Engineering a minibinder against a PH domain-containing protein from Bacillota

The surface that the binder covers on its target, a PH domain-containing protein from Bacillota, is built from loops, a short stretch of helix and several strands. It offers hydrophobic side chains for packing and exposed backbone for hydrogen bonding, with basic residues nearby.

Target sequence: MTVNQAILAVQGKPVGMLNRFSSGYAESLLLPGETVLAAAEANIRTGRGHYPGIVVITDQRILAVCGLPGIRRSIILQRNELEQCAETSTLLQYRASFLTRTATFSMSVSPDVGEAFSAYIAQINGEEFEDIQLDTGNSILNPKLLRNLKRNKLRREREKARTTARDV

Starting binder sequence: QLFDDEPFNPEKAREAFAEMFRAQVKSLPGDLRRRARRLWKQVEALFPRLRDGTGDGIARFRELFSELDRIFDEARRERARAARRRRQ

A model of the two together, with the target as the first chain:
């Protein structure tokens, strides 16, 4: 499934004119044998600001991509390195935030698109889809994601302690 | 992993989007084509003011492209309805 096919499946509409270069760029970033599971047009927010782009979920990674002419930006997160994933839904927008040790971004889309996309986020975490909360703009962490984050933190602390305990 | 592999070039962006717009606008019926061209003039005026493809200017840019997409969606729906009527 191509990125454009995934966008159509999730949104019910094809990629818009603004993001057509970004969807092509996202396609070029896929690894051989990597399977696209979901994609959507989104407002992507980073530490550098916000921009229009494409979010892609694959069997291996989560990509946030802006390929406007004269700009190529991507944030690529390994799914097995996620430390935090938060979702909120309001009447006006769905938001999701993703964090690893080295990178973070957040995305926003319409509520209808967010509902479809959130199912794939739940699949990433090995959990059924849940709306975490509908409120007026606050971000609420999924409790199951918090348990995963705590497990990952403990795993990393054990690895660090093992390395430190090794004698010269 | 973060990549930021070239600076934003407003003129290169304008030319690429202009070419895309010209290819698509020809398929619109007259009133939709005129509306699309009016919107395109507003889009074109924004390119010199865009900063790195980010920030506050990008909101208006997104809004205008959303309006353009609605025009192309409308034309697509009209063609589909016309095609169904011809097949009855």
């Amino acid at each position: 499934m191509t990125v454009n096919q995934a966008i159509l499946a999730v949104q019910g509409k094809p990629v818009g004119m603004l993001n057509r270069f970004s969807s092509g760029y996202a396609e070029s970033l896929l690894l051989p044998g990597e399977t696209v599971l979901a994609a959507a047009e989104a407002n992507i927010r980073t530490g550098r600001g916000h921009y229009p782009g494409i979010v892609v979920i694959t069997d291996q990674r989560i990509l946030a991509v802006c390929g406007l002419p004269g700009i190529r930006r991507s944030i690529i997160l390994q799914r097995n390195e996620l430390e935090q994933c938060a979702e909120t839904s309001t009447l006006l927008q769905y938001r999701a935030s993703f964090l690893t040790r080295t990178a973070t971004f957040s995305m926003s889309v319409s509520p209808d698109v967010g509902e479809a996309f959130s199912a794939y986020i739940a699949q990433i975490n090995g959990e059924e889809f849940e709306d975490i909360q509908l409120d007026t703009g606050n971000s609420i962490l999924n409790p199951k994601l918090l348990r995963n984050l705590k497990r990952n933190k403990l795993r990393r602390e054990r690895e660090k302690a093992r390395t430190t305990a090794r004698d010269v | 992993q973060l990549f930021d592999d070239e600076p934003f070039n407003p003129e290169k962006a304008r030319e690429a989007f202009a070419e895309m717009f010209r290819a698509q606008v020809k398929s619109l019926p007259g009133d939709l084509r005129r509306r699309a061209r009016r919107l395109w003039k507003q889009v074109e005026a924004l390119f010199p003011r865009l900063r790195d493809g980010t920030g506050d200017g990008i909101a208006r840019f997104r809004e205008l492209f959303s309006e353009l997409d609605r025009i192309f969606d409308e034309a697509r729906r009209e063609r589909a309805r016309a095609a169904r009527r011809r097949r009855q």

The 88-residue binder meets this surface with three elements. Its N-terminal loop runs along target Ile71 and Ser74 to Ile76. In helix 1, Ala16, Phe17 and Met20 cover a patch that includes target Met17, Leu18, Phe21, Leu68 and Pro69. Helix 3 extends from target Pro52 to target Gly16 and Met17.

All structures here are predicted, and the outcomes are computed from them rather than measured. Each mutant is made from, and compared with, the best design so far, called the parent sequence. Target residues are always identified as such; all others belong to the binder.

(1) The first mutant has glutamate in place of Gln24, a helix 1 residue that grazes target Met17 and Arg20. The predicted outcome for engagement of the target is essentially no change, and the parent sequence stays. Glu24 forms a salt bridge with target Arg20. An ion pair at the edge of an interface competes with water, which may explain why it adds so little.

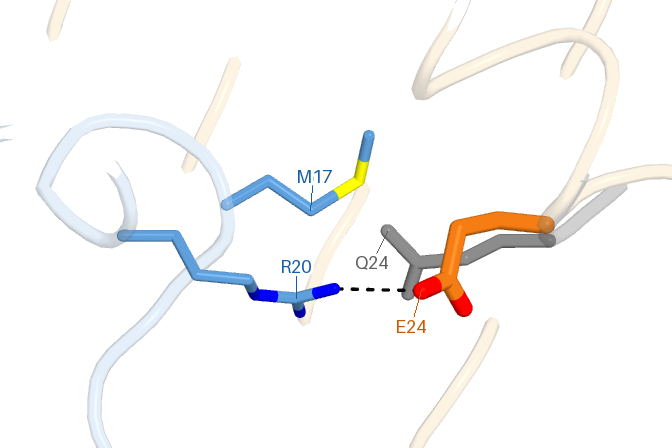
Glutamate in place of Gln24 beside target Met17 and Arg20, with the old side chain gray, the new one orange and the target's residues blue. Throughout, dashed lines are the polar contacts of just the one model drawn; the discussion ignores those that don't recur across predictions.

(2) This mutant combines tyrosine in place of Asp5, in the N-terminal loop, with glutamate in place of Asp73, in helix 3. The aspartates lightly touch target Arg72 and Lys13, respectively. Put simply, the binder is predicted to stick about as tightly as before, and neither substitution is kept. Tyr5 lies against target Arg73 and makes a backbone hydrogen bond with target Arg72, while Asp4 bonds to target Tyr25 and Glu73 remains peripheral. Phe3 loses its backbone bond to target Ser74, so gains and losses may cancel.

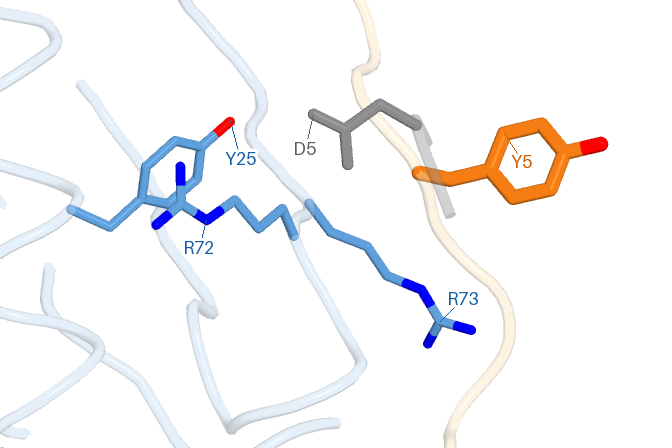
Tyrosine in place of Asp5, with target Tyr25, Arg72 and Arg73.

(3) Next comes glutamine in place of Arg77, a helix 3 residue with no lasting contact with the target. Carrying it, the binder is expected to bind much like the parent sequence, which is retained. Gln77 also stays clear of the target, consistent with a position outside the interface.

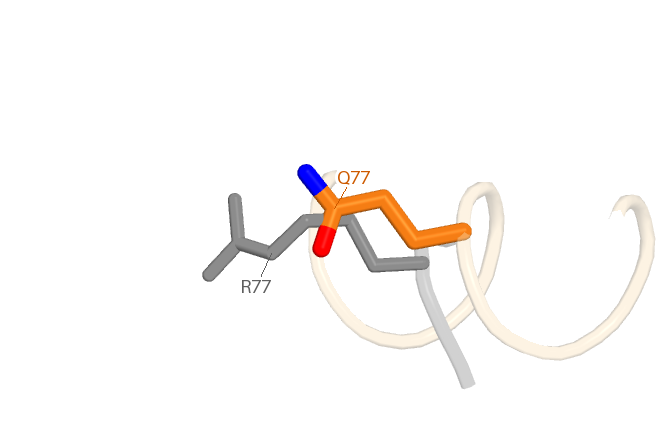
Glutamine in place of Arg77, with no target residue near enough to draw.

(4) Helix 1 receives asparagine in place of the binder's Phe21, which only brushes target Met17. The mutant is predicted to be strongly affinity-lowering and is discarded. It cannot be placed reliably on the target. Since the phenylalanine makes so little direct contact, its ring may instead support the binder's own helical core, a role poorly suited to a small polar side chain.

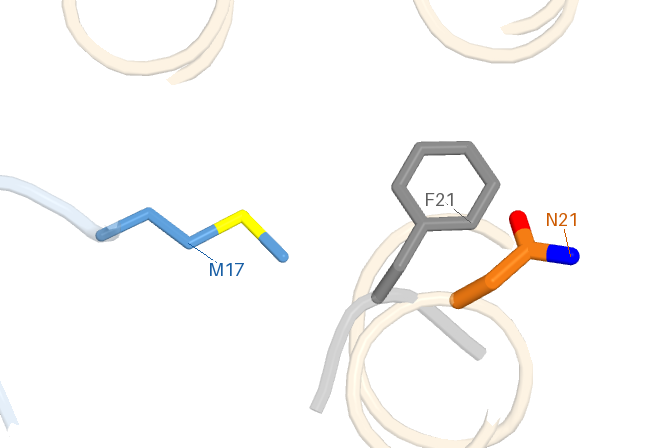
Asparagine in place of binder Phe21 near target Met17, with the mutant laid onto the parent's pose.

(5) The N-terminal loop takes serine in place of Asp4 and alanine in place of Phe8. Asp4 skims target Arg72 and Arg73, while Phe8 rests on target Ile71. Against the target, the modelled mutant performs far worse than the parent sequence and is dropped. Ser4 makes a backbone bond to target Ser74 as Phe3 loses its own, and Ala8 holds no contact. The binder shifts, forming new contacts but parting Ala16 from target Pro69. Loss of an aromatic anchor is a plausible cause, although the substitutions are not tested separately.

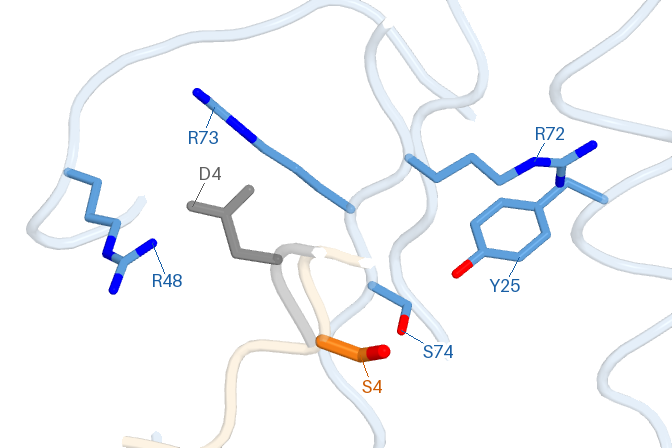
Serine in place of Asp4, with target Tyr25, Arg48, Arg72, Arg73 and Ser74.

(6) Serine in place of Pro7 is paired with asparagine in place of Asp69. The loop proline grazes target Gly70; the helix 3 aspartate sits against target Gly16 and hydrogen-bonds to the backbone of target Met17. In the prediction, the pair seems to hurt binding greatly and is not kept. Asn69 preserves the aspartate's contacts, but Ser7 disengages, the binder shifts, and Phe3 loses its bond to target Ser74. A more flexible loop, the missing charge or both could be responsible.

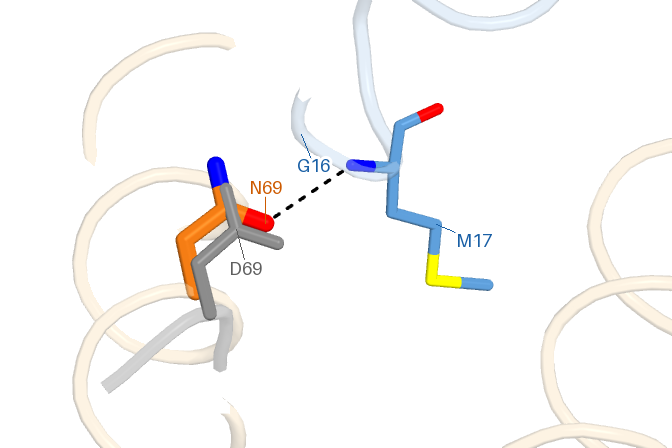
Asparagine in place of Asp69, with target Gly16 and Met17.

(7) Helix 1 now takes threonine in place of Ala16 and tyrosine in place of Phe17. Both original residues touch target Phe21 and Pro69, and Phe17 also reaches target Leu18 and Leu68. The predicted outcome for engagement is a large improvement, and this mutant becomes the parent sequence. The old contacts persist, while Tyr17 adds packing against target Met17 and a hydrogen bond to the backbone of target Leu18. In helix 3, Ile58 gains target His50 and Tyr51, and Arg62 gains target Ala42. Tyrosine plausibly suits the site by keeping the ring while satisfying a backbone polar group, though Thr16 may share the credit.

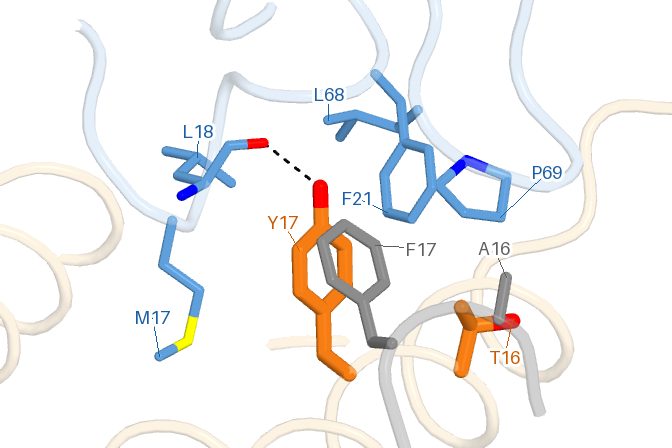
Threonine in place of Ala16 and tyrosine in place of Phe17, with target Met17, Leu18, Phe21, Leu68 and Pro69.

(8) Asparagine in place of Asp69 is tested alone, in a parent whose aspartate still meets target Gly16 and the backbone of target Met17. Put simply, the binder is predicted to stick much less tightly, so Asp69 stays. Asn69 keeps only a faint touch on those residues. The side chains are similar in size, which suggests that the charged carboxylate, a stronger hydrogen-bond acceptor than an amide, is what matters.

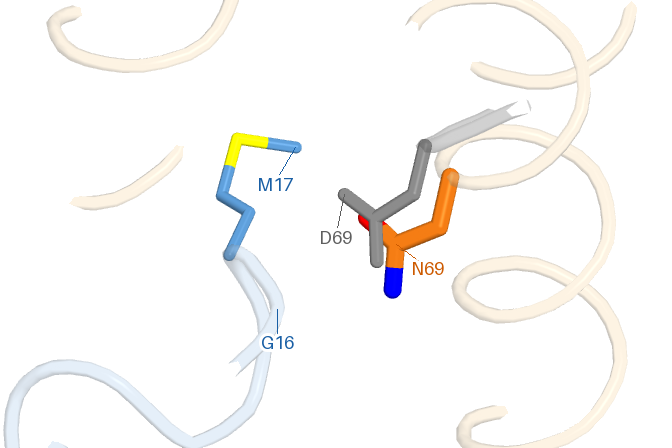
Asparagine in place of Asp69, beside target Gly16 and Met17.

(9) This mutant has arginine in place of Ile58, which nestles from helix 3 against target Asn43, His50, Tyr51 and Pro52. Carrying it, the design is expected to be a far weaker binder than the parent sequence and is set aside. Arg58 finds no stable contact. Gly53 loses its backbone bond to target His50, Lys12 leaves target Gly70, and Tyr17 leaves target Leu68. A long, charged side chain probably cannot fill a site that suits compact, nonpolar isoleucine.

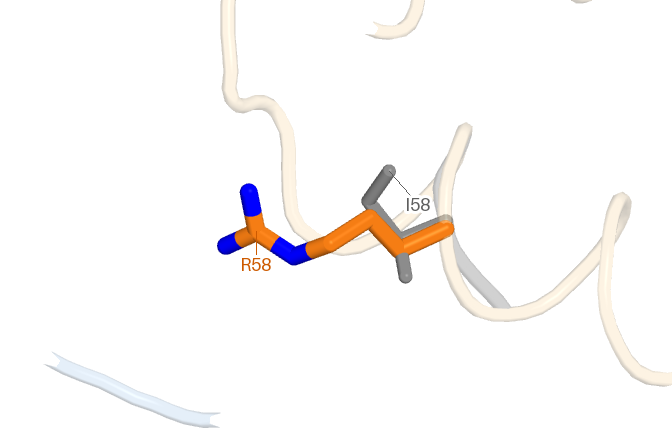
Arginine in place of Ile58, with the parent laid onto the new pose and no target residue near enough to draw.

(10) Glutamine in place of Lys12, in helix 1, accompanies tyrosine in place of Phe61, in helix 3. The lysine lies along target Pro69 and Gly70, and the phenylalanine against target Leu18. The mutant is predicted to be strongly affinity-lowering and is rejected. Tyr61 still meets target Leu18, but Gln12 disengages and Arg62 loses target Ala42. The cost may come from lost lysine packing or from burying a hydroxyl without a partner.

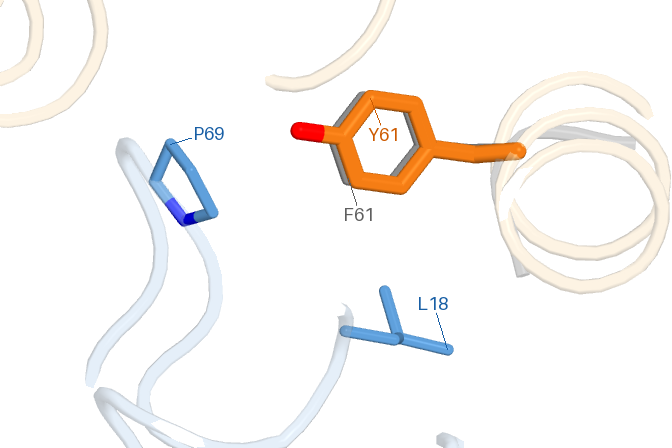
Tyrosine in place of Phe61, with target Leu18 and Pro69 and the parent laid onto the new pose.

(11) The next substitution is tyrosine in place of Phe8, whose ring now rests on target Ile71 and Arg73. Against the target, the modelled mutant performs far worse than the parent sequence, so Phe8 remains. Tyr8 holds target Ile71 but not target Arg73, and Lys12 loses target Gly70. The added hydroxyl probably prevents the ring from seating as before.

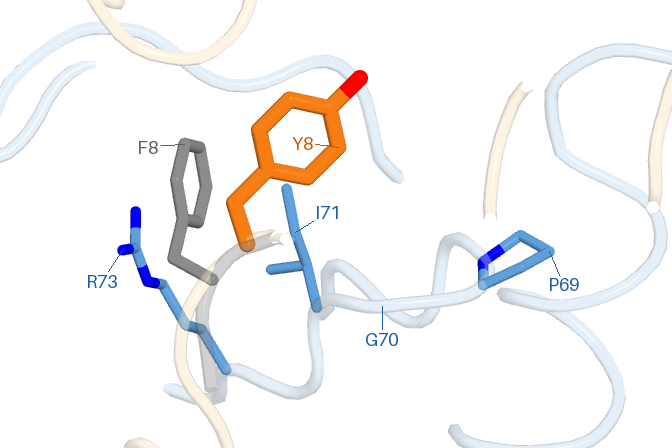
Tyrosine in place of Phe8, with target Pro69, Gly70, Ile71 and Arg73.

(12) Leucine in place of Phe3 is combined with threonine in place of Arg62. Phe3 skims target Tyr25 and Arg72 to Ser74. Arg62, in helix 3, contacts target Leu18, Ala42, Asn43 and Pro52 and bonds to the backbone of target Glu41. The pair seems to hurt predicted binding severely and is dropped. Leu3 finds target Ile76, but Thr62 only grazes target Leu18 and Pro52, and Lys12 loses target Gly70. Threonine is probably too short to replace arginine, although Leu3 may also contribute.

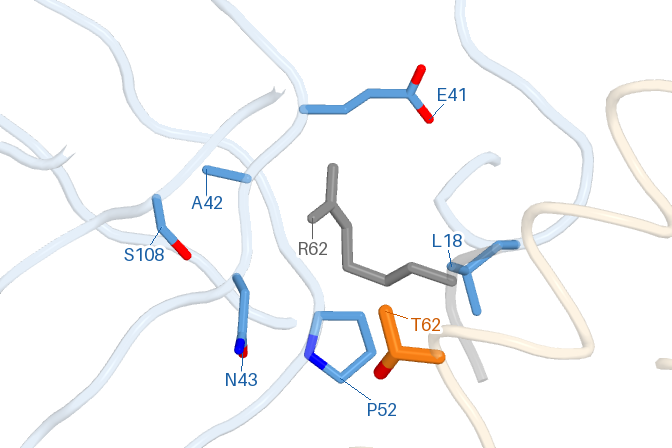
Threonine in place of Arg62, with target Leu18, Glu41, Ala42, Asn43, Pro52 and Ser108.

(13) This mutant has lysine in place of Ile58, the residue covering target Asn43 and His50 to Pro52. The predicted outcome for engagement is a large loss, and isoleucine stays. Lys58 makes no lasting contact, the bond from Gly53 to target His50 disappears, and Lys12 and Arg62 lose some packing. The resemblance to arginine supports the inference that this site disfavors long, positively charged side chains.

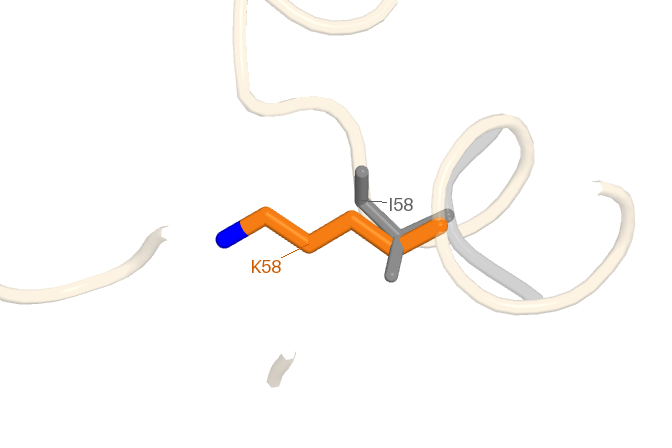
Lysine in place of Ile58, with the parent laid onto the new pose and no target residue within drawing range.

(14) The loop before helix 3 takes aspartate in place of Thr54, which lightly touches target His50. Put simply, the binder is predicted to stick more tightly, and this mutant becomes the parent sequence. Asp54 itself still only brushes target His50, but Ala13 now meets target Pro69 and Phe61 reaches target Pro52. The local contacts do not explain the gain; aspartate may settle the loop or complement the target's positive charge.

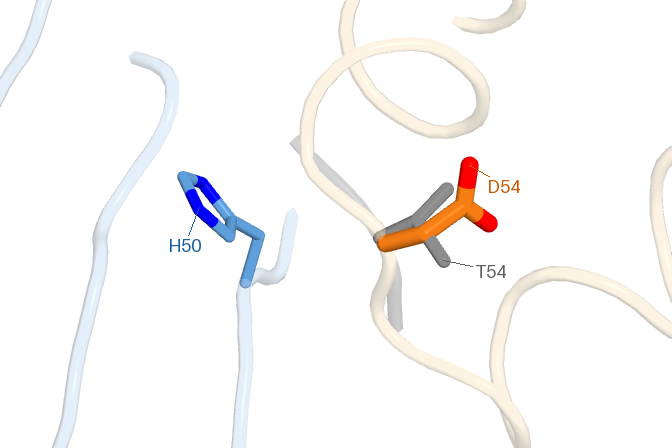
Aspartate in place of Thr54, with target His50.

(15) Tyrosine in place of Phe3 is paired with asparagine in place of Asp69. In this parent, Phe3 rests on target Ser74, and Asp69 engages target Gly16 and Met17. Carrying both substitutions, the design is expected to be a far weaker binder and is not kept. Tyr3 only skims target Arg73 and Ser74, while Asn69 retains the aspartate's contacts. Met20 gains target Met17, but Glu6 loses target Arg72 and Ala13 loses target Pro69. Mutant 8 suggests that Asn69 could account for the loss, leaving the effect of Tyr3 uncertain.

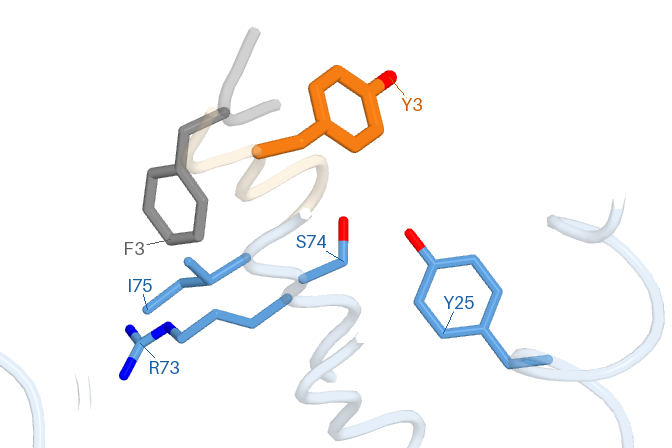
Tyrosine in place of Phe3, with target Tyr25, Arg73, Ser74 and Ile75.

(16) Helix 3 receives tryptophan in place of Asp73, which has no persistent target contact in this parent. The mutant is predicted to be affinity-lowering, and Asp73 stays. Trp73 lies against target Lys13 and Pro14, and Met20 gains target Met17. However, Glu6 and Phe8 lose target Arg72 and Arg73, respectively, and Asn9 loses its backbone bond to target Gly70. The bulky ring may gain contact at one edge of the interface at the expense of the other.

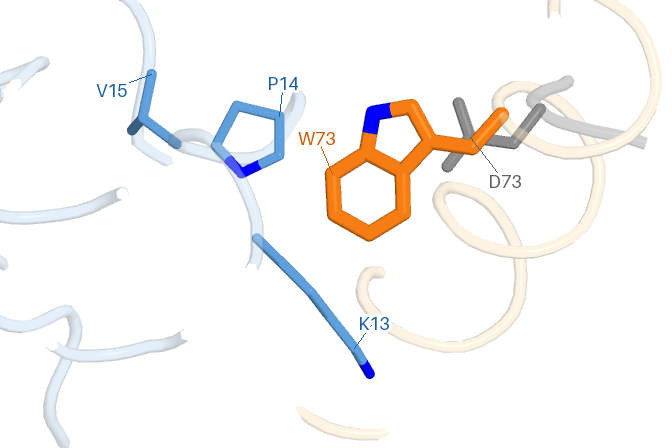
Tryptophan in place of Asp73, with target Lys13, Pro14 and Val15.

(17) Glutamine in place of Arg77 is tried in the current parent, where the arginine still stands clear of the target. The modelled mutant performs on par with the parent sequence, which is retained. Gln77 makes no lasting contact, and a distant salt bridge between Glu6 and target Arg48 brings no evident benefit. The position again appears to lie outside the interface.

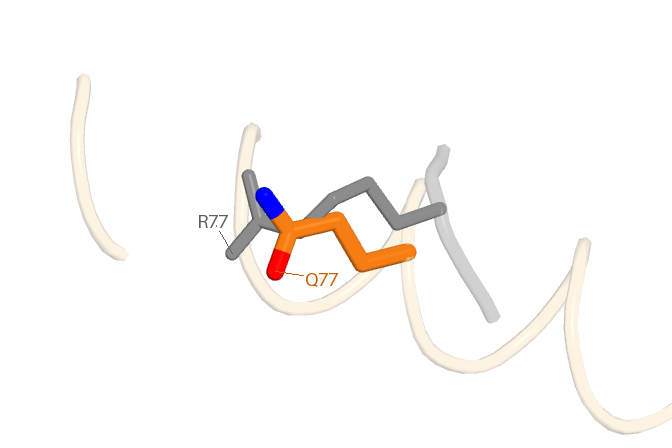
Glutamine in place of Arg77, with no target residue close enough to show.

The best design overall is mutant 14, which carries threonine in place of Ala16, tyrosine in place of Phe17 and aspartate in place of Thr54. Its predicted binding is far better than that of the starting design, and its interface is modelled with confidence.

Final binder sequence: QLFDDEPFNPEKARETYAEMFRAQVKSLPGDLRRRARRLWKQVEALFPRLRDGDGDGIARFRELFSELDRIFDEARRERARAARRRRQ

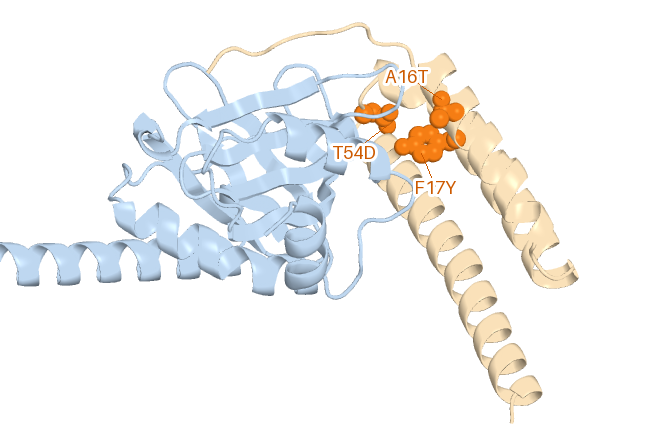
The final complex, with the target pale blue, the binder pale orange and the side chains that differ from the start as orange spheres.

The predictions favor a binder that covers the hydrophobic patch around target Met17, Leu18, Phe21 and Pro69 while hydrogen-bonding to nearby backbone. In helix 1, this means Thr16 together with Tyr17, and possibly the long side chain of Lys12. In helix 3, they favor compact, nonpolar Ile58 against target Pro52 and the carboxylate of Asp69 at the backbone of target Met17. Paired substitutions also suggest keeping the plain ring of Phe61 and the reach of Arg62. Elsewhere, they favor Phe8 against target Ile71 and Arg73, aspartate at binder position 54, and the binder's own Phe21, probably as structural support.

The predictions disfavor arginine or lysine at binder position 58, asparagine at 21 or 69, tyrosine at 8 and tryptophan at 73, while glutamate at 24 and glutamine at 77 make little difference. On this surface, they favor preserving and refining the central contacts over adding new ones at the rim.